# Minibinder variants against a hymenopteran globin

The target is a globin domain-containing protein from Hymenoptera.

Target sequence: MGSSVSLFWGSANDNVLDPATGLTGRQKKLVQNMWAVVRKEPIPNGVAIMLAYFKKYPEYQKVFTHFKDVPLEELSANKKFQAHCLNIVTALNNVIDSINDPALLEANLVAIGERHHRRGQTKEQFLHLKEVIAEVLRQKLGAKFTAETAEAWNKTIDAAYTGIFQPFST

Starting binder: MTEFQEFLEDLREFMRRAERATGRISGRLLRFALAMVQLFILMFGVDEGDPENARALQEFADEVEEAYERNNQ

Co-folded model of the target and the binder:
């Protein structure tokens, strides 16, 4: 009972902005709740993300020797592809969990202040991944993928990318 | 430099900035860096058997391990 009351009062800090990421506590909760949907069914959701990625950017499929000649409609049943997508979701879980780490957030704040300009195909491919994940989440969550949730997602991924790349504002 | 090599260099620079700013490399920061490398490999079809990619990965791993040991002894 006391723990439940404390949890609610702790949630009252939902409007406190974390200056390292630009995320409020509420936004961090929105991201965690949204991503929990993905991580509950990591293979189907990882497959959905990767199929959307290859559908929108077919050139990215061509770099995978095992998958480049497999039609998209056959990839979802391909066990090697399913394992690959599970590994992608696992890596994304670690990135998202690490963003909520105070030490990582502090490092990202320093990186923002010491930003360097680096342009390249890698940066663009990561931005395309961010967009595709957001599109898949919007389709899966429907009305629950609010503008506020989309903003929280974008801020989370931008925080992960900031120290490595100069993220585009769109 | 290849796109993978550039990515690893950017991530090394991020790790150095983090160490300089905070005085240490945390286990969570290390996990973040390794997760980003894994994500790159998985998303962009990096051939880990390619000797140049293997060398670049080893150099990255050696530098990160040295920084971790320096800051967590």
């Amino acid at each position: 009972m006391g723990s439940s009351v404390s949890l609610f009062w702790g949630s009252a800090n939902d409007n406190v902005l974390d200056p390292a990421t630009g995320l409020t506590g509420r936004q961090k909760k929105l991201v965690q709740n949204m991503w929990a949907v993905v991580r509950k069914e990591p293979i189907p959701n990882g497959v959905a993300i990767m199929l959307a990625y290859f559908k929108k950017y077919p050139e990215y499929q061509k770099v995978f020797t095992h998958f480049k000649d497999v039609p998209l409609e056959e990839l979802s049943a391909n066990k090697k592809f399913q394992a690959h997508c599970l590994n992608i979701v696992t890596a994304l879980n670690n990135v998202i969990d690490s963003i909520n780490d105070p030490a990582l957030l502090e490092a990202n704040l320093v990186a923002i202040g010491e930003r360097h300009h680096r342009r390249g195909q890698t940066k663009e491919q990561f931005l395309h991944l961010k967009e595709v994940i957001a599109e898949v989440l919007r389709q899966k969550l429907g009305a629950k993928f609010t503008a506020e949730t989309a903003e929280a997602w974008n801020k989370t991924i931008d925080a992960a990318y900031t120290g490595i790349f100069q993220p585009f504002s769109t | 430099m290849t796109e993978f090599q550039e990515f690893l260099e950017d991530l090394r620079e991020f790790m150095r900035r983090a160490e300089r700013a905070t005085g240490r490399i945390s286990g969570r920061l290390l996990r973040f860096a390794l997760a980003m490398v894994q994500l790159f490999i998985l998303m962009f079809g990096v051939d880990e058997g390619d000797p140049e990619n293997a060398r670049a990965l080893q150099e990255f791993a050696d530098e990160v391990e040295e920084a971790y040991e320096r800051n967590n002894q």

Every structure and binding outcome here is computed rather than measured.

## 1. Binder position 35

The binder takes valine in place of Ala35, and its predicted grip loosens. This helix 2 side chain now reaches the target's Ala91 as well as Asn94, but binder Phe32 and Met36 lose contacts, which suggests crowding. The starting design remains the incumbent, the best so far, and mutations carry forward only when they improve on it.

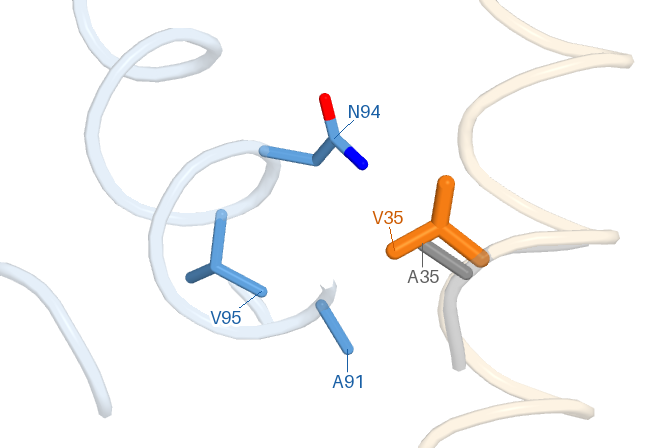
Valine in place of Ala35 near Ala91, Asn94 and Val95, with the old side chain gray, the new one orange and target residues blue. Here and below, any dashes link polar atoms that lie close in one sampled model; the discussion ignores those that don't recur across predictions.

## 2. Binder positions 21 and 39

With aspartate in place of Ala21 and isoleucine in place of Leu39, the binder is expected to bind less tightly. Isoleucine keeps leucine's contacts with the target's Ala91, Leu92 and Phe126. Aspartate only grazes target Val110, where alanine packed, and sits near the like-charged Glu106. Either mutation could be responsible.

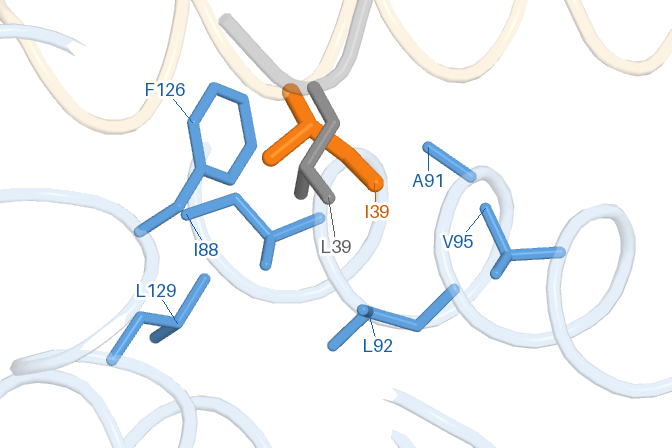
Isoleucine in place of Leu39, by the target's Ala91, Leu92 and Phe126.

## 3. Binder positions 18 and 39

The variant with glycine in place of Ala18 and lysine in place of Leu39 is predicted to be much weaker than the incumbent. No reliable pose emerges. Lysine would bring charge against the target's nonpolar Leu92 and Phe126, while glycine may destabilize helix 1 where alanine brushed target Ala107.

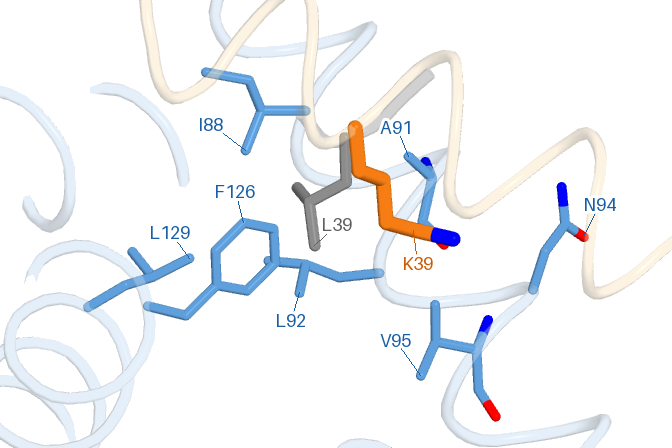
Lysine in place of Leu39, overlaid on the earlier pose near target Leu92 and Phe126.

## 4. Binder positions 14 and 28

For leucine in place of Phe14 and serine in place of Arg28, predicted binding goes up. Leucine keeps the target's Leu104 and Gly163 but gives up Ala107, Asn108 and Ala111. Serine still touches target Asp101, without arginine's salt bridge. These losses do not explain the gain, and neither mutation is tested alone. Both enter the incumbent.

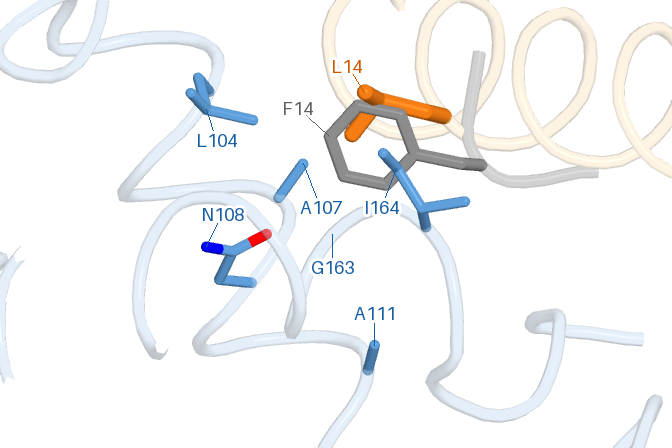
Leucine in place of Phe14, by the target's Leu104, Ala107 and Gly163.

## 5. Binder position 11

With glycine in place of Leu11, computed affinity drops sharply. Packing against the target's Ile164 disappears, the pose shifts, and binder Phe7 leaves target Phe126. Leucine probably anchors helix 1, which glycine, flexible and lacking a side chain, cannot do.

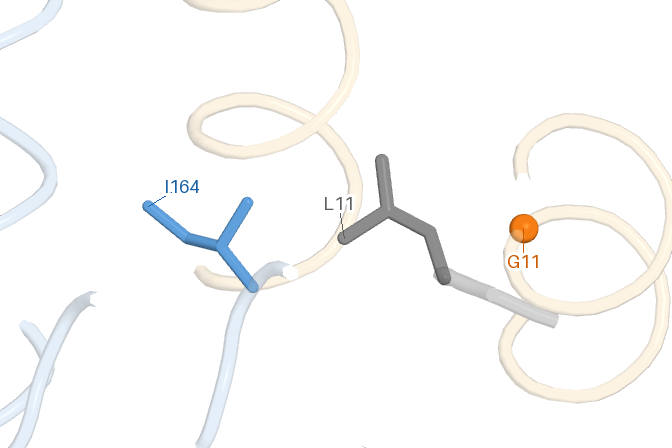
Glycine in place of Leu11, beside the target's Ile164.

## 6. Binder positions 7 and 28

The binder takes tryptophan in place of Phe7 and tyrosine in place of Ser28, and its modelled grip loosens greatly. Tryptophan keeps the target's Ile164 and Phe165 but loses Thr122 and Phe126, perhaps because the larger ring cannot settle as deeply. Tyrosine still meets target Asp101, though it may share the blame.

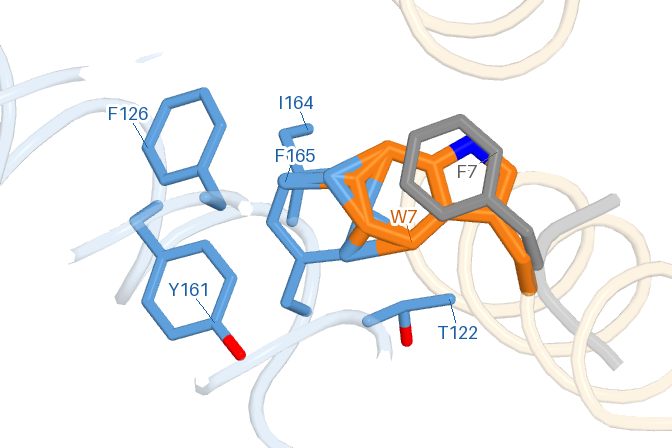
Tryptophan in place of Phe7, near the target's Phe126, Ile164 and Phe165.

## 7. Binder positions 13 and 42

Given methionine in place of Glu13 and valine in place of Leu42, the binder should bind about as tightly as the incumbent, by prediction. Position 13 goes from no stable contact to grazing the target's His116. Valine loses target Asn87 but retains Ile88 and the backbone hydrogen bond to His84, which may suffice. Neither mutation is kept.

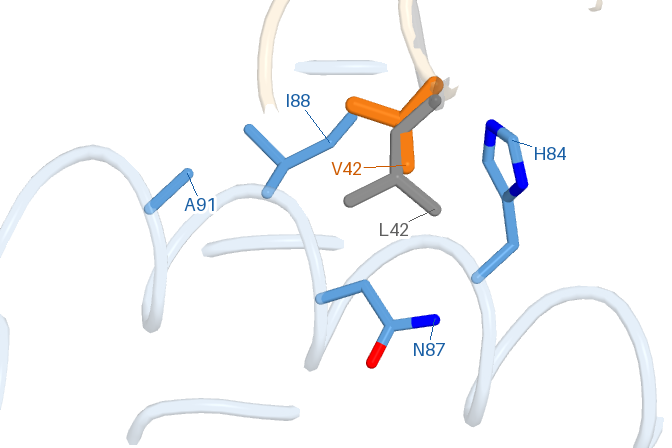
Valine in place of Leu42, by the target's His84, Asn87 and Ile88.

## 8. Binder position 71

Against the incumbent, the variant with threonine in place of Asn71 is the stronger predicted binder. Neither side chain makes lasting target contact from helix 3, so any effect is presumably indirect. Binder Arg31 gains a hydrogen bond to the target's Asn94 and a salt bridge with Asp97, while binder Glu6 loses its salt bridge to target Arg118. Thr71 joins the incumbent.

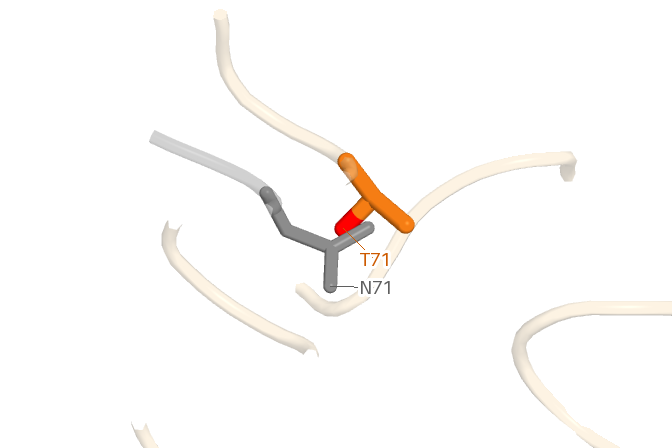
Threonine in place of Asn71, with no target residue close enough to show.

## 9. Binder position 35

For tyrosine in place of Ala35, predicted binding falls steeply. The ring touches the target's Asn94 but loses alanine's contact with Val95, and binder Arg31 loses its polar bonds to target Asn94 and Asp97. Together with the valine result, this suggests room for only a small side chain.

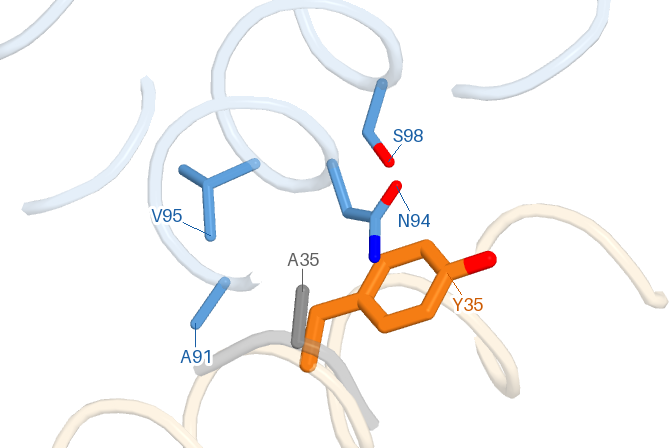
Tyrosine in place of Ala35, near the target's Asn94 and Val95.

## 10. Binder position 44

With lysine in place of Phe44, computed affinity holds roughly steady. Lysine gives up the target's Phe126, still lies against Thr122 and Gln125, and adds a hydrogen bond to Gln125. This end of helix 2 seems exposed enough to accept a charge. The incumbent keeps phenylalanine.

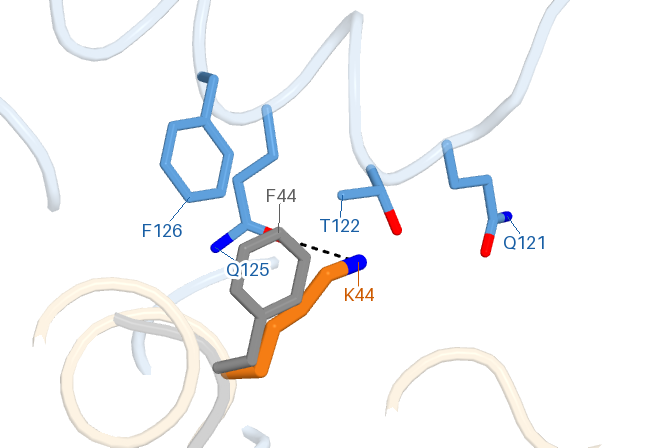
Lysine in place of Phe44, by the target's Thr122, Gln125 and Phe126.

## 11. Binder position 3

The binder takes proline in place of Glu3, and its predicted hold weakens. Glutamate hydrogen-bonded to the target's Thr122, which proline scarcely reaches. Losing that bond at the start of helix 1 is a plausible cause, though binder Arg17, Arg31 and Phe32 also lose contacts.

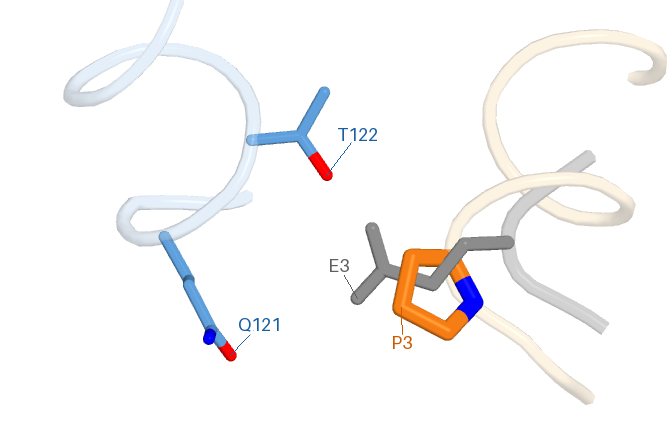
Proline in place of Glu3, near the target's Gln121 and Thr122.

## 12. Binder positions 6 and 43

Following glutamine in place of Glu6 and leucine in place of Met43, the binder is expected to bind more tightly. Glutamine rests against the target's Arg119 instead of forming a salt bridge. Leucine keeps target Met50, Tyr53 and Leu129, trades Ile88 for Phe126, and adds a backbone hydrogen bond to Gln125. It may fit this hydrophobic pocket better, but the credit cannot be divided. The incumbent gains both.

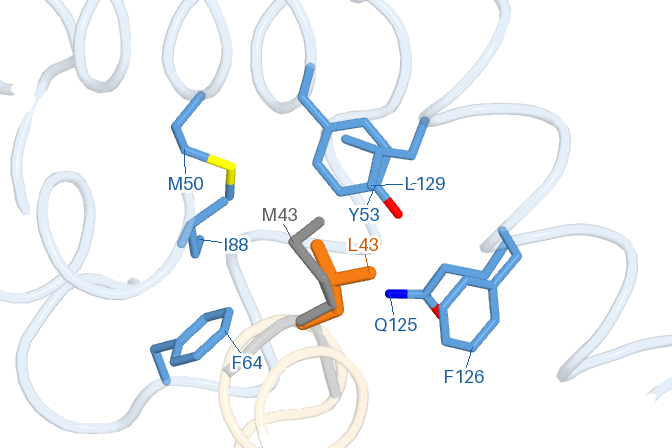
Leucine in place of Met43, among the target's Met50, Tyr53, Phe126 and Leu129.

## 13. Binder positions 31 and 36

The variant with valine in place of Arg31 and lysine in place of Met36 is a far weaker binder in the prediction. Its placement is uncertain. Valine cannot reproduce arginine's bonds to the target's Asn94 and Asp97, and lysine would likely bury a charge where methionine met Val95, Phe126, Tyr161 and Ile164.

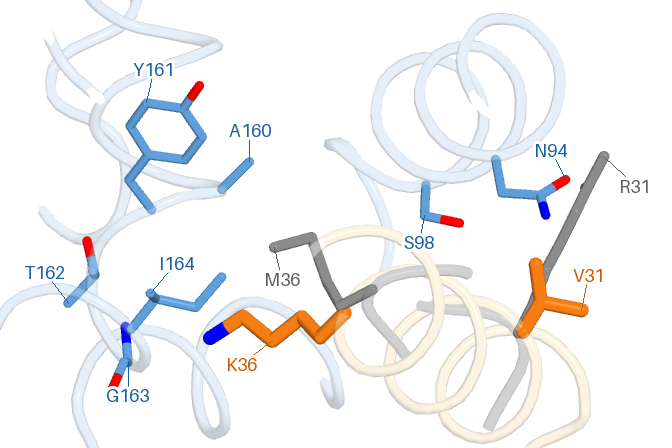
Valine in place of Arg31 and lysine in place of Met36, near target Asn94, Tyr161 and Ile164.

## 14. Binder positions 1 and 39

For phenylalanine in place of Met1 and lysine in place of Leu39, modelled binding plunges. The binder finds no convincing pose. Met1 had no stable contact, whereas Leu39 nestled against the target's Ala91, Leu92, Phe126 and Leu129. Both Lys39 variants fare alike, pointing to buried charge, though neither isolates it.

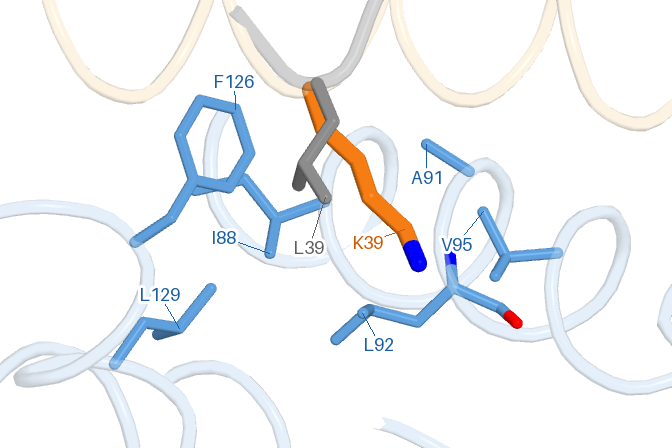
Lysine in place of Leu39, overlaid on the earlier pose near target Leu92, Phe126 and Leu129.

## 15. Binder positions 38 and 43

With aspartate in place of Gln38 and phenylalanine in place of Leu43, predicted affinity goes far down. The shorter aspartate largely lets go of the target's Ala91. Phenylalanine picks up target Ile88 but loses Phe126 and the backbone bond to Gln125, and binder Leu39 also leaves Phe126. The ring may be too bulky, though aspartate could contribute.

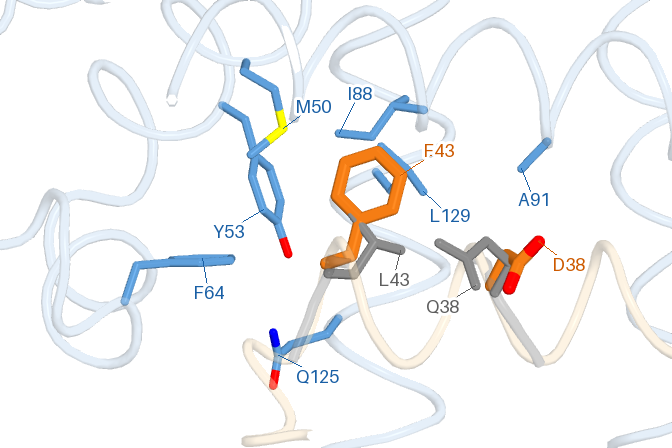
Aspartate in place of Gln38 and phenylalanine in place of Leu43, near target Tyr53, Ile88 and Ala91.

## 16. Binder positions 32 and 43

The binder takes histidine in place of Phe32 and tryptophan in place of Leu43, and its computed grip slackens severely. No dependable pose results. Histidine is more polar than the ring that met the target's Val95, Leu104, Ala160 and Ile164, and tryptophan may overfill the pocket at Tyr53 and Leu129. Their effects cannot be separated.

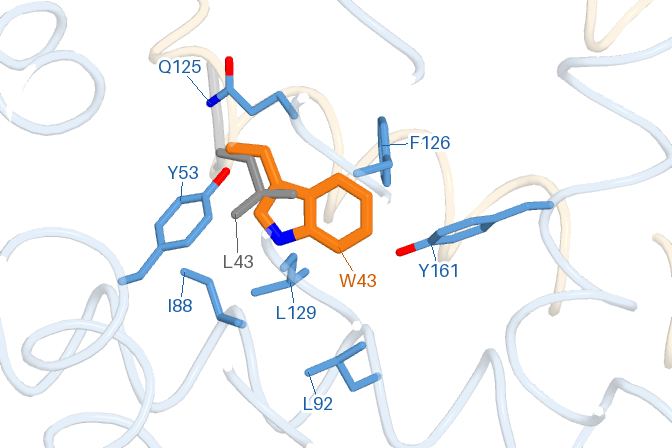
Tryptophan in place of Leu43, overlaid on the earlier pose near target Tyr53, Phe126 and Leu129.

## 17. Binder position 29

Given arginine in place of Leu29, the binder is predicted to bind much less tightly. Leucine lay against the target's Leu104, while arginine meets Ala107 instead. Binder Leu14 also loses target Leu104, and binder Arg17 loses Ala107. A long, charged side chain seems to disrupt this nonpolar cluster.

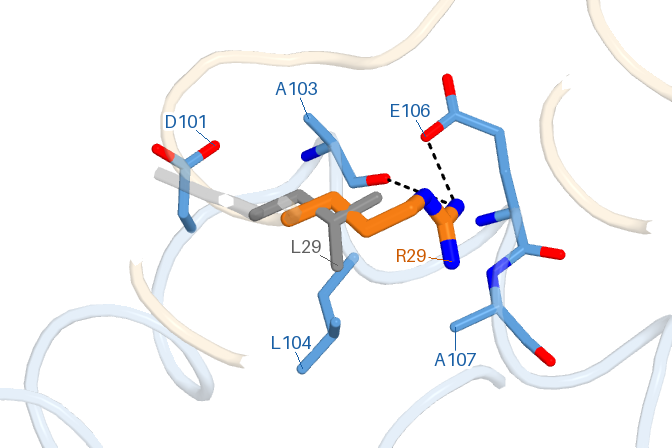
Arginine in place of Leu29, near the target's Leu104 and Ala107.

## 18. Binder positions 17 and 45

Against the incumbent, the variant with methionine in place of Arg17 and tryptophan in place of Gly45 is predicted to be far weaker. The pose is unresolved. Methionine cannot supply arginine's hydrogen bond to the backbone of target Gly163. Tryptophan may strain the loop after helix 2 or crowd the target's Val63 and Phe64, which glycine just skimmed. Either could account for the loss.

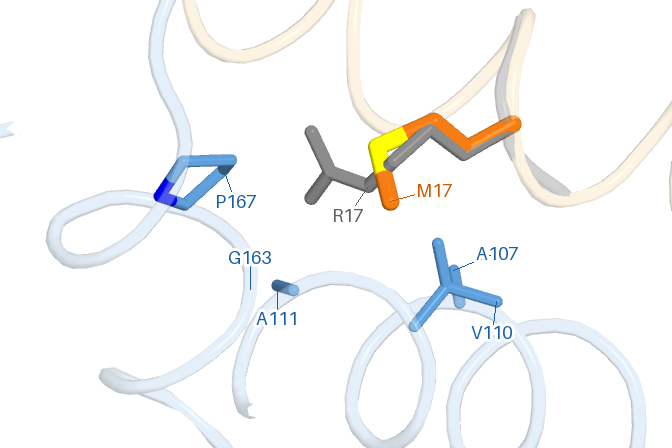
Methionine in place of Arg17, overlaid on the earlier pose near target Ala107, Val110 and Gly163.

## The final design and what the target favors

The best design is variant 12, carrying Gln6, Leu14, Ser28, Leu43 and Thr71. It is predicted to bind far better than the start, with a confidently modelled interface.

Final binder: MTEFQQFLEDLRELMRRAERATGRISGSLLRFALAMVQLFILLFGVDEGDPENARALQEFADEVEEAYERTNQ

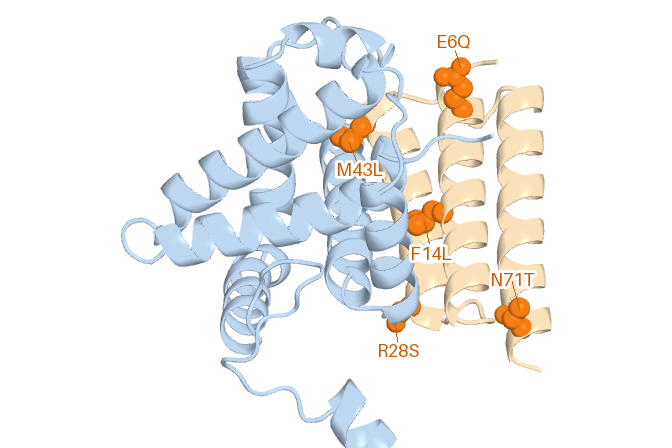
The final complex, with the target pale blue, the binder pale orange and side chains that differ from the start as orange spheres.

The predictions favor a hydrophobic face across helices 1 and 2. Binder Phe7, Leu11, Phe32 and Met36 gather around target Ile164. Binder Leu14 and Leu29 cover target Leu104, while binder Leu39 and Leu43 lie against target Phe126 and Leu129. Position 35 does best as alanine.

Around this core, the modelled interface uses polar side chains: binder Glu3 for target Thr122, binder Arg17 for the target's Gly163 backbone, and binder Arg31 for target Asn94 and Asp97. Positions 13, 42 and 44 appear more forgiving, and the starting salt bridges from positions 6 and 28 seem dispensable.

The predictions argue against glycine at 11, charge at 29, added bulk at 35 and proline at 3. Less certainly, because the evidence comes from paired mutations, they also disfavor charge at 36 or 39, histidine at 32, tryptophan at 7 and aromatic rings at 43.